Minibinder mutants against a Methanomicrobiales plasmid stabilization protein

The target was a plasmid stabilization system protein from Methanomicrobiales, or possibly one domain of it.

Target sequence: MYTVQLTRRAEKDLLDLPKKDARRIRAALNELAAEQNPQSCVKKLKGHEQVPLFSLGIGTYRAILTIENGIFVIFVITIDHRGPVYRNV

The site centred on strands bearing the target's hydrophobic Phe75 and Ile77. Around them lay its polar Gln5 and Thr7, basic Arg8 and Arg9, acidic Glu68, and loops carrying Gln50, Val51, Gly70 and Ile71.

The starting design was a helical minibinder of 93 residues: GIPVAIMVILLLRIMLNKMAYAGLYSRESLLKVYEKFMDKVEKMSLKKQKKILKEFKKFFRRITKGFKEFKKTGSKKLLKKESKKFLKYLEKQ

The predicted pose of the binder on its target:
Amino acid sequence: MYTVQLTRRAEKDLLDLPKKDARRIRAALNELAAEQNPQSCVKKLKGHEQVPLFSLGIGTYRAILTIENGIFVIFVITIDHRGPVYRNV
Amino acid sequence: GIPVAIMVILLLRIMLNKMAYAGLYSRESLLKVYEKFMDKVEKMSLKKQKKILKEFKKFFRRITKGFKEFKKTGSKKLLKKESKKFLKYLEKQ
Repeated sequence: MYTVQLTRRAEKDLLDLPKKDARRIRAALNELAAEQNPQSCVKKLKGHEQVPLFSLGIGTYRAILTIENGIFVIFVITIDHRGPVYRNV
Repeated sequence: GIPVAIMVILLLRIMLNKMAYAGLYSRESLLKVYEKFMDKVEKMSLKKQKKILKEFKKFFRRITKGFKEFKKTGSKKLLKKESKKFLKYLEKQ
């Protein structure tokens, strides 16, 4: 129903992960894209952005994304590790 | 926070995808526009990226308005007008 598009940064984020974790994240994104209402499955981030941003948790990782319902696209912006180690590296 | 360059690219992708959805341009031609500009923005200084983002926010508002009008009425008039302006702006960068 929805298609998933990754930014160049999100693609790089996945390539920097163990292949098993990257596959798990891609599977979770595909599951999200198959939802009738993907927005109900994600946490909205408060913000000052031009577009609403959302967070999808996948194990110890977090995908930051936006959902454009009018064109049925999920744009994945970044993927990072929830832990402090990734935040400071 | 989201890096400025990432926000520029995100707004670009959304606007181009709206144009493709409305059938104004082929997805292939818009992909070429996207790839050409993405390579340029990565090489820009932070100051230039912020200037670009400020202009992109203006185009995004107008193109989104044109897209909403298209979805509501079927009219591509406003979307096409603003999309042409935006693509010309990209060529100058």

All structures and outcomes here were computed, so they are plausible predictions untested by experiment. Each mutant was made from, and compared with, the template, meaning the best design up to that point. Replacements were always in the binder.

The first mutant was p.Ile6Thr/p.Arg13Leu, in helix 1. Ile6 had grazed target Arg9 and Ile77, while Arg13 had rested on target Phe75 and hydrogen-bonded to Gln5 and the Leu6 backbone. The mutant was predicted to bind far more tightly and became the template. Thr6 packed against target Thr7 and Arg9, Leu13 against target Thr7 and Phe75, and binder Leu11 reached target Gln50. A nonpolar side chain beside Phe75 may have been worth more than arginine's hydrogen bonds, though neither replacement was tested alone.

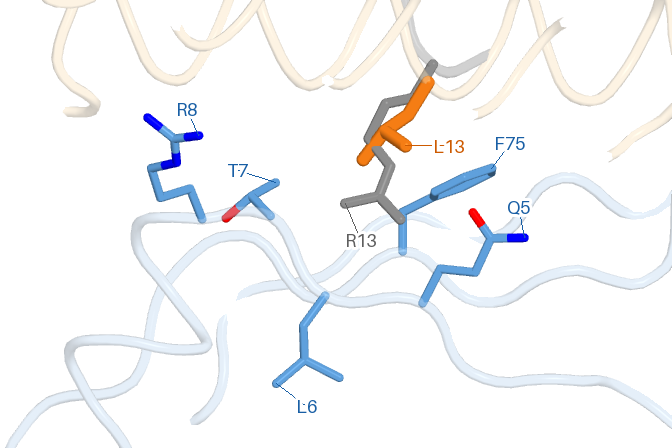
The p.Arg13Leu replacement by target Gln5, Thr7 and Phe75, with the old side chain gray, the new one orange and target residues blue. Each close-up shows one of several predicted models, with close polar atoms joined by dashes; a bond that most other predictions lack is treated as absent in the text.

In p.Thr6Glu/p.Phe67Val, the threonine had lain against target Thr7 and Arg9, and the helix 3 phenylalanine against target Gly70 and Ile71. Predicted binding was reduced. Glu6 only brushed Arg9 despite their opposite charges, and Val67 was probably too short to cover the target loop.

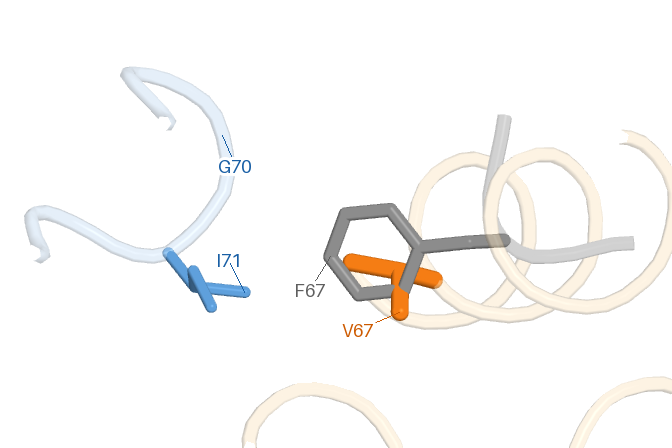
The p.Phe67Val replacement beside target Gly70 and Ile71.

Next came p.Met7Tyr/p.Lys18Leu, in helix 1. Met7 had skimmed target Glu49, and Lys18 had formed a salt bridge with target Glu68 while touching Ile71. The pair was predicted to weaken binding. Tyr7 scarcely reached target Gln50 and Val51. Leu18 kept the Ile71 contact but had no charge to offer Glu68, a likely cost, and binder Ile14 also lost that glutamate.

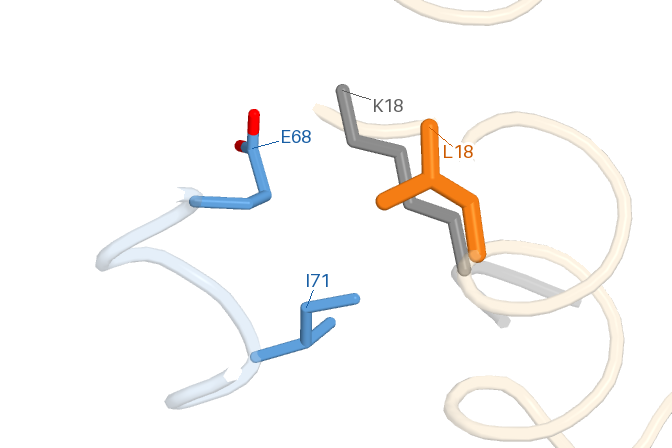
The p.Lys18Leu replacement with target Glu68 and Ile71.

Mutant p.Met38Tyr/p.Lys71His changed a helix 2 methionine lying against target Arg8 and a helix 3 lysine hydrogen-bonded to the backbone of target Gly70. It was predicted to bind much more weakly. Tyr38 still met Arg8, but the shorter His71 lost the hydrogen bond. These modest changes did not explain so large a drop.

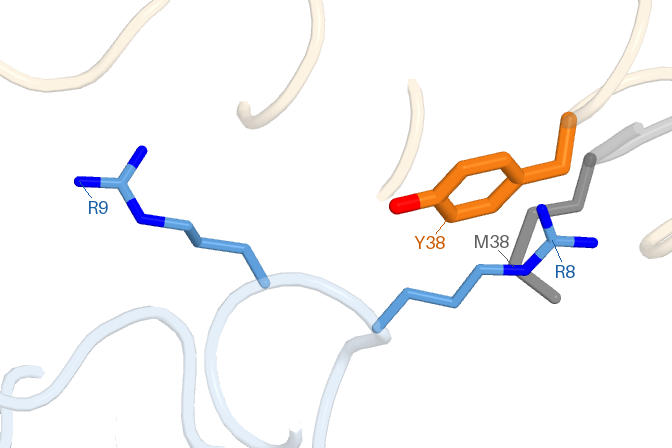
The p.Met38Tyr replacement near target Arg8 and Arg9.

Three replacements made p.Leu10Thr/p.Leu13Val/p.Glu42Asp. In helix 1, Leu10 had covered target Thr66, Phe75 and Ile77, and Leu13 target Thr7 and Phe75; in helix 2, Glu42 had paired with target Arg8. Predicted binding was greatly reduced. The pose shifted, with Thr10 leaving Phe75 and picking up target Val51 and Leu53, Val13 losing Thr7, and Asp42 pairing with target Arg9. The smaller side chains probably could not fill the original interface.

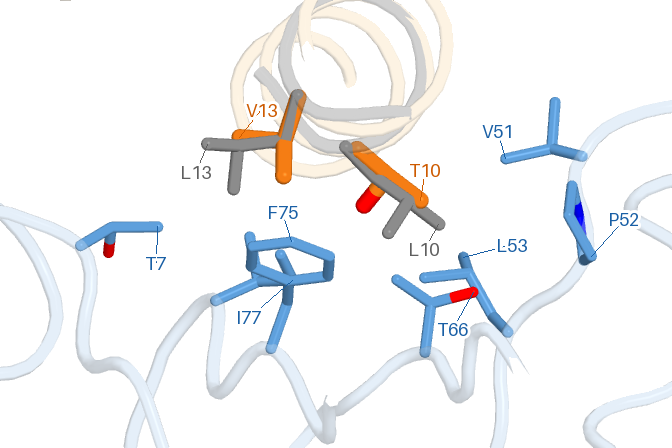
The p.Leu10Thr/p.Leu13Val replacements by target Thr7, Val51, Phe75 and Ile77, with the old binder laid onto the new pose.

Mutant p.Ile14Val/p.Asn17Ser/p.Lys18Phe lay further along helix 1. Ile14 had contacted target Glu68 and Phe75, Asn17 had hydrogen-bonded to target Gln5 while touching Phe75, and Lys18 had held target Glu68 and Ile71. The set was predicted to weaken binding severely. No reliable pose emerged, so new contacts could not be read; shortening two neighbours of Phe75 while removing a salt bridge was a plausible cause.

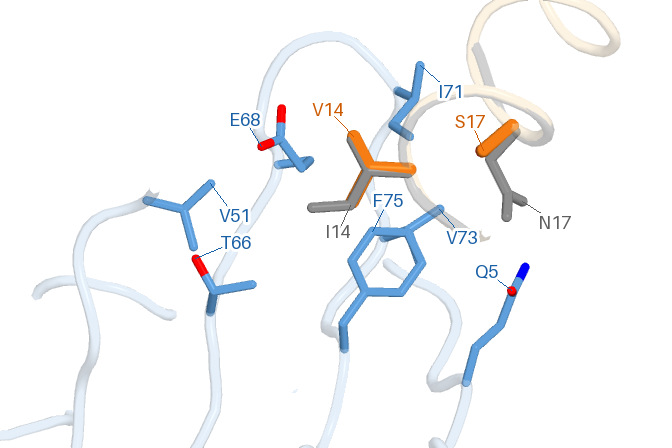
The p.Ile14Val/p.Asn17Ser replacements laid onto the template's pose, near target Gln5, Glu68 and Phe75.

In p.Leu10Lys/p.Tyr21Val/p.Tyr34Glu, Leu10 had sat on target Thr66, Phe75 and Ile77, Tyr21 of helix 1 on target Ile71, and Tyr34 of helix 2 had just reached target Arg8. Predicted binding was sharply reduced, and the binder could not be placed with confidence. Putting a charge on the hydrophobic patch was probably costly, though the other replacements may have contributed.

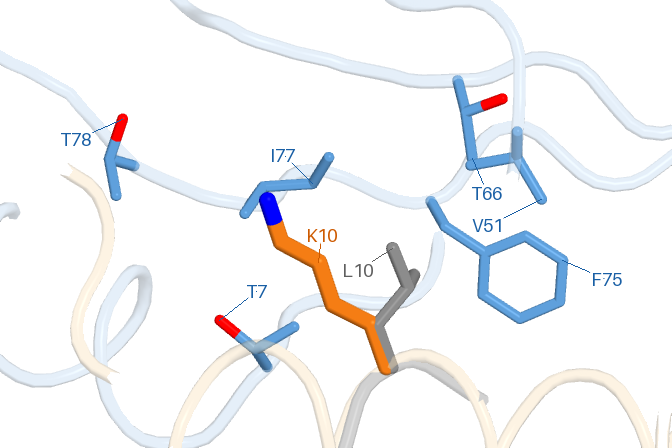
The p.Leu10Lys replacement laid onto the template's pose, by target Thr66, Phe75 and Ile77.

Then came p.Ile14Val/p.Asn17Asp/p.Glu42Met. Ile14 had touched target Glu68 and Phe75, Asn17 target Gln5 and Phe75, and Glu42 target Arg8. This mutant was predicted to bind far more weakly. In a shifted pose, Val14 met target Val51, and Asp17 hydrogen-bonded to the target backbone from Asn69 to Ile71 but lay close to Glu68. Met42 touched Arg8 without a salt bridge. Repulsion between the acids and the lost charge pair may have outweighed the new bonds.

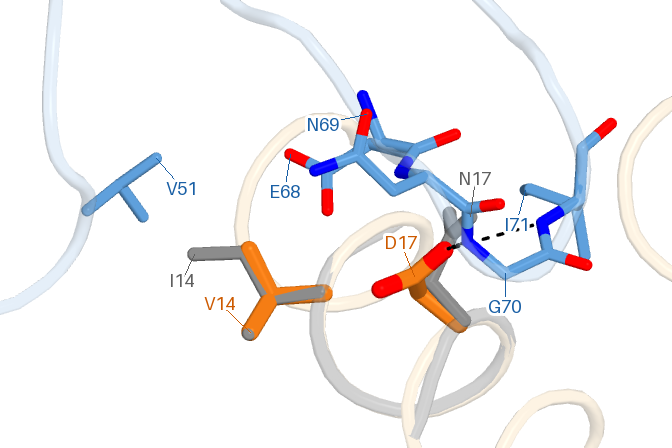
The p.Ile14Val/p.Asn17Asp replacements by target Val51 and Glu68 to Ile71, with the old binder laid onto the new pose.

Mutant p.Ile2Trp/p.Leu10Met/p.Lys18His altered a loop residue resting on target Ile77, the leucine over target Thr66, Phe75 and Ile77, and the lysine paired with target Glu68. Together they were predicted to weaken binding greatly. The binder slid, with Trp2 on target Leu53 and Ile77, Met10 on target Val51 and Ile77, and His18 without a lasting partner. Losing both the leucine's fit on Phe75 and the salt bridge probably mattered.

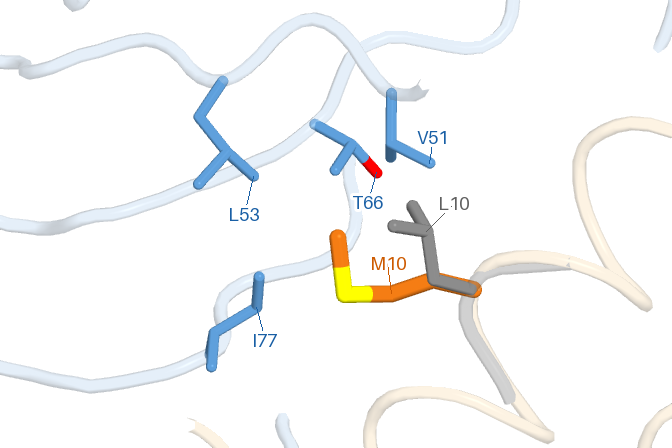
The p.Leu10Met replacement among target Val51, Leu53, Thr66 and Ile77, with the old binder laid onto the new pose.

In p.Leu13His/p.Tyr34Phe, the leucine had spanned target Thr7 and Phe75, and the tyrosine had grazed target Arg8. Predicted binding was much reduced. His13 kept only Phe75, and Phe34 made no stable contact. Since Tyr34 had touched so little, a polar ring at position 13 seemed the likelier cause.

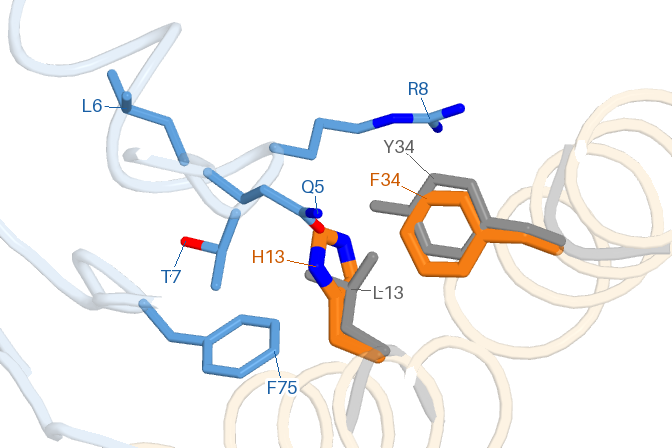
The p.Leu13His/p.Tyr34Phe replacements with target Thr7, Arg8 and Phe75.

Mutant p.Leu11Tyr/p.Tyr34Arg changed a helix 1 leucine lying against target Gln50 and the tyrosine at the fringe of target Arg8. It was predicted to bind more tightly, and both replacements entered the template. Tyr11 packed against Gln50 and hydrogen-bonded to it, while Arg34 only brushed target Gln5. Binder Lys57 gained a backbone hydrogen bond to Gln50, and binder Pro3 met target Arg9. Tyrosine plausibly suited the glutamine by offering both a flat surface and a polar group.

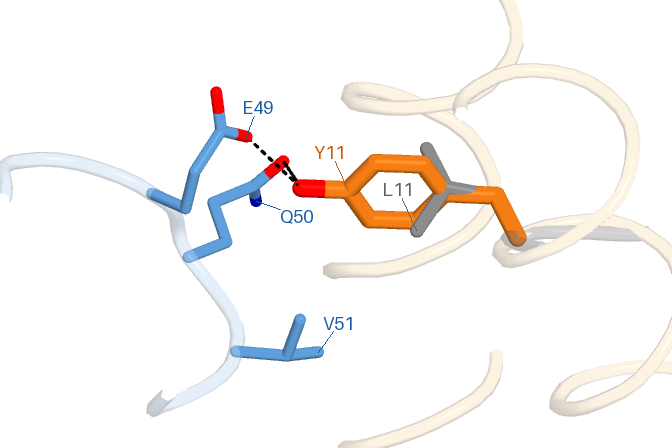
The p.Leu11Tyr replacement beside target Glu49, Gln50 and Val51.

Next was p.Thr6Ala/p.Ile14Leu/p.Phe67Ser. Thr6 had contacted target Thr7 and Arg9, Ile14 target Glu68 and Phe75, and Phe67 target Gly70 and Ile71. The combination was predicted to weaken binding drastically. The binder adopted a different pose, where Ala6 and Leu14 made only glancing contacts and Ser67 none that persisted. Disturbing three packing points at once probably undid the original fit.

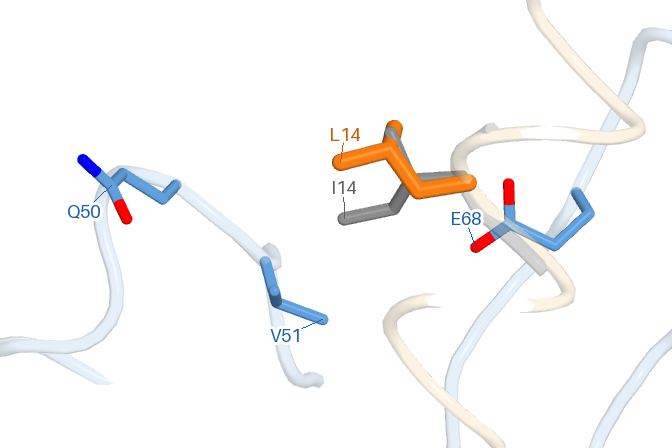
The p.Ile14Leu replacement near target Gln50, Val51 and Glu68, with the old binder laid onto the new pose.

In p.Pro3Trp/p.Asn17Gln, the loop proline had touched target Arg9, and the asparagine target Gln5 and Phe75. The mutant was predicted to bind much more weakly. Gln17 kept both partners, including the hydrogen bond. Trp3 settled on target Leu53 and Ile77, while binder Ile2 moved from Ile77 to Arg9 and binder Thr6 lost target Thr7. The bulky ring may have displaced its neighbours, but a cost from the longer glutamine could not be excluded.

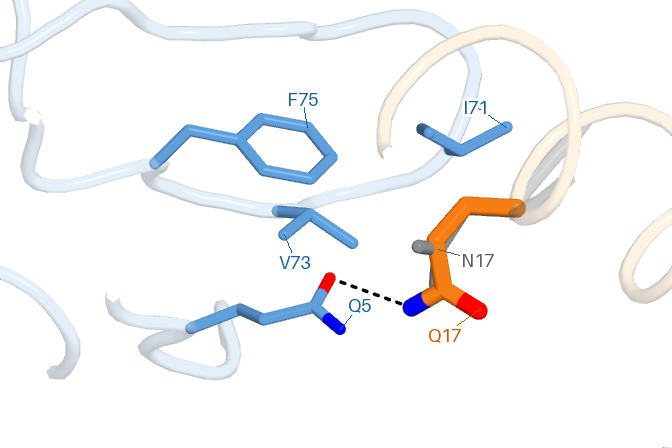
The p.Asn17Gln replacement with target Gln5, Ile71, Val73 and Phe75.

Mutant p.Leu10Ile/p.Glu42Lys replaced the leucine on target Thr66, Phe75 and Ile77 and the glutamate paired with target Arg8. Predicted binding was reduced. Ile10 touched target Thr7 and Ile77 but missed Phe75, and Lys42 brought a positive charge close to Arg8. Either poorer packing or repulsion could have been responsible.

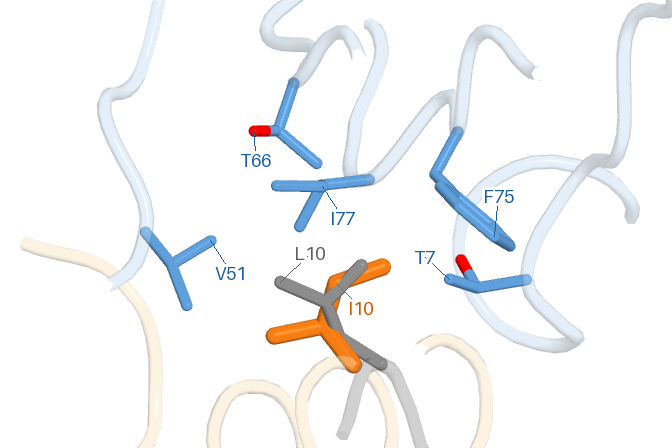
The p.Leu10Ile replacement by target Thr7, Thr66, Phe75 and Ile77.

In helix 3, p.Phe60Arg/p.Lys71Thr changed a ring resting on target Gln50 and Val51 and the lysine bonded to target Gly70. Predicted binding was essentially unchanged, and the template was retained. Arg60 kept both contacts and added a hydrogen bond to Gln50, while Thr71 had no regular partner. Either gain and loss cancelled, or the Gly70 bond was worth little.

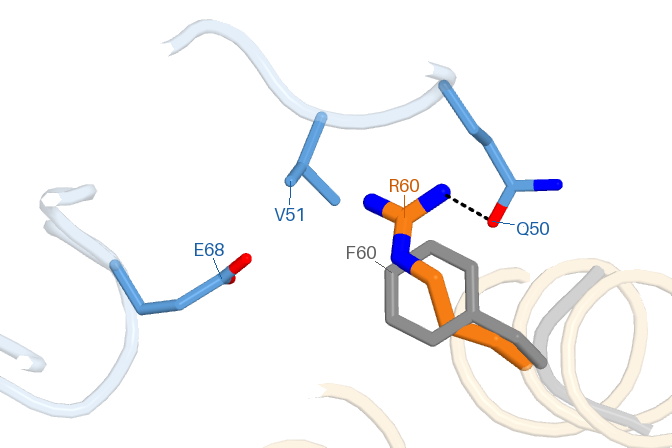
The p.Phe60Arg replacement near target Gln50, Val51 and Glu68.

In p.Ile9Asp/p.Leu13Met/p.Arg61Asp, Ile9 of helix 1 had touched target Thr7, Leu13 target Thr7 and Phe75, and Arg61 of helix 3 had skimmed target Gln50. Predicted binding was improved, and all three were kept. Asp9 retained Thr7 and hydrogen-bonded to the target Arg8 backbone, Met13 spread across target Gln5, Leu6, Thr7 and Phe75, and Asp61 hydrogen-bonded to Gln50. Binder Arg34 also bonded to the target Leu6 backbone, and the backbone of binder Glu35 to target Arg8. Wider packing and added hydrogen bonds probably both helped.

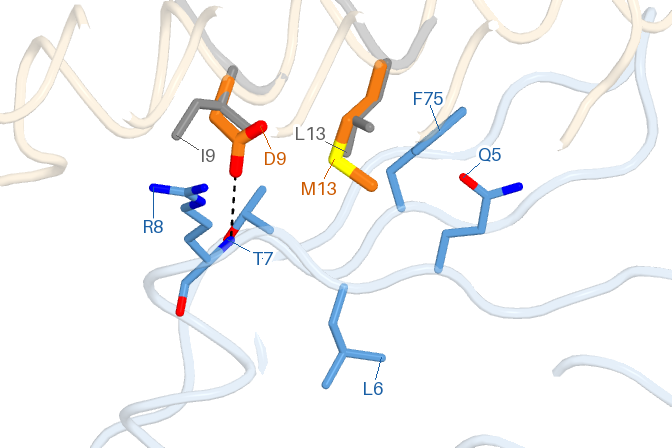
The p.Ile9Asp/p.Leu13Met replacements with target Gln5 to Arg8 and Phe75.

This mutant was the best overall and was predicted to bind far more tightly than the start, with a confidently modelled interface. It carried p.Ile6Thr/p.Ile9Asp/p.Leu11Tyr/p.Arg13Met/p.Tyr34Arg/p.Arg61Asp.

Final sequence: GIPVATMVDLYLMIMLNKMAYAGLYSRESLLKVREKFMDKVEKMSLKKQKKILKEFKKFFDRITKGFKEFKKTGSKKLLKKESKKFLKYLEKQ

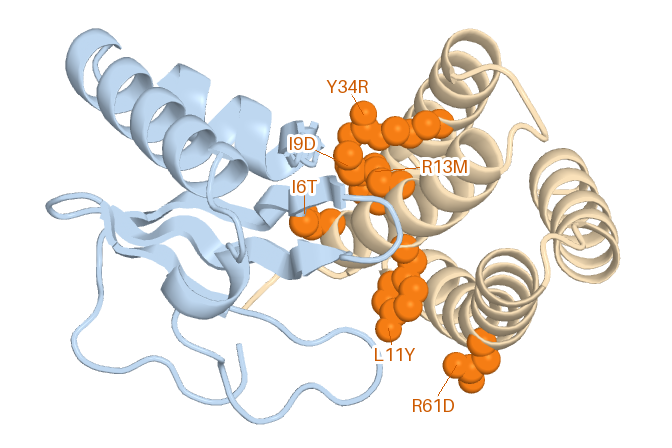
The whole final complex, with the target pale blue, the binder pale orange and side chains that differ from the start as orange spheres.

Because replacements always came in groups, preferences at single positions remained inferences. The predictions favored a nonpolar face on helix 1 over target Phe75 and Ile77, made of binder Leu10, Ile14 and methionine or leucine at 13, flanked by Ile2 and Thr6. Around it they favored matched polar partners: Asn17 for target Gln5, Lys18 for target Glu68, Asp9 for the target Arg8 backbone, and acids at 35, 39 and 42 for that arginine's side chain. At the loops they favored hydrogen bonds from Tyr11 and Asp61 to target Gln50, and aromatic rings at 21 and 67 against target Ile71. They disfavored mutants that shrank or reshaped the side chains at 10 and 14, put valine or histidine at 13, removed the charge at 18 or the ring at 67, placed like charges beside target Arg8 or Glu68, or added tryptophan to the binder's opening loop.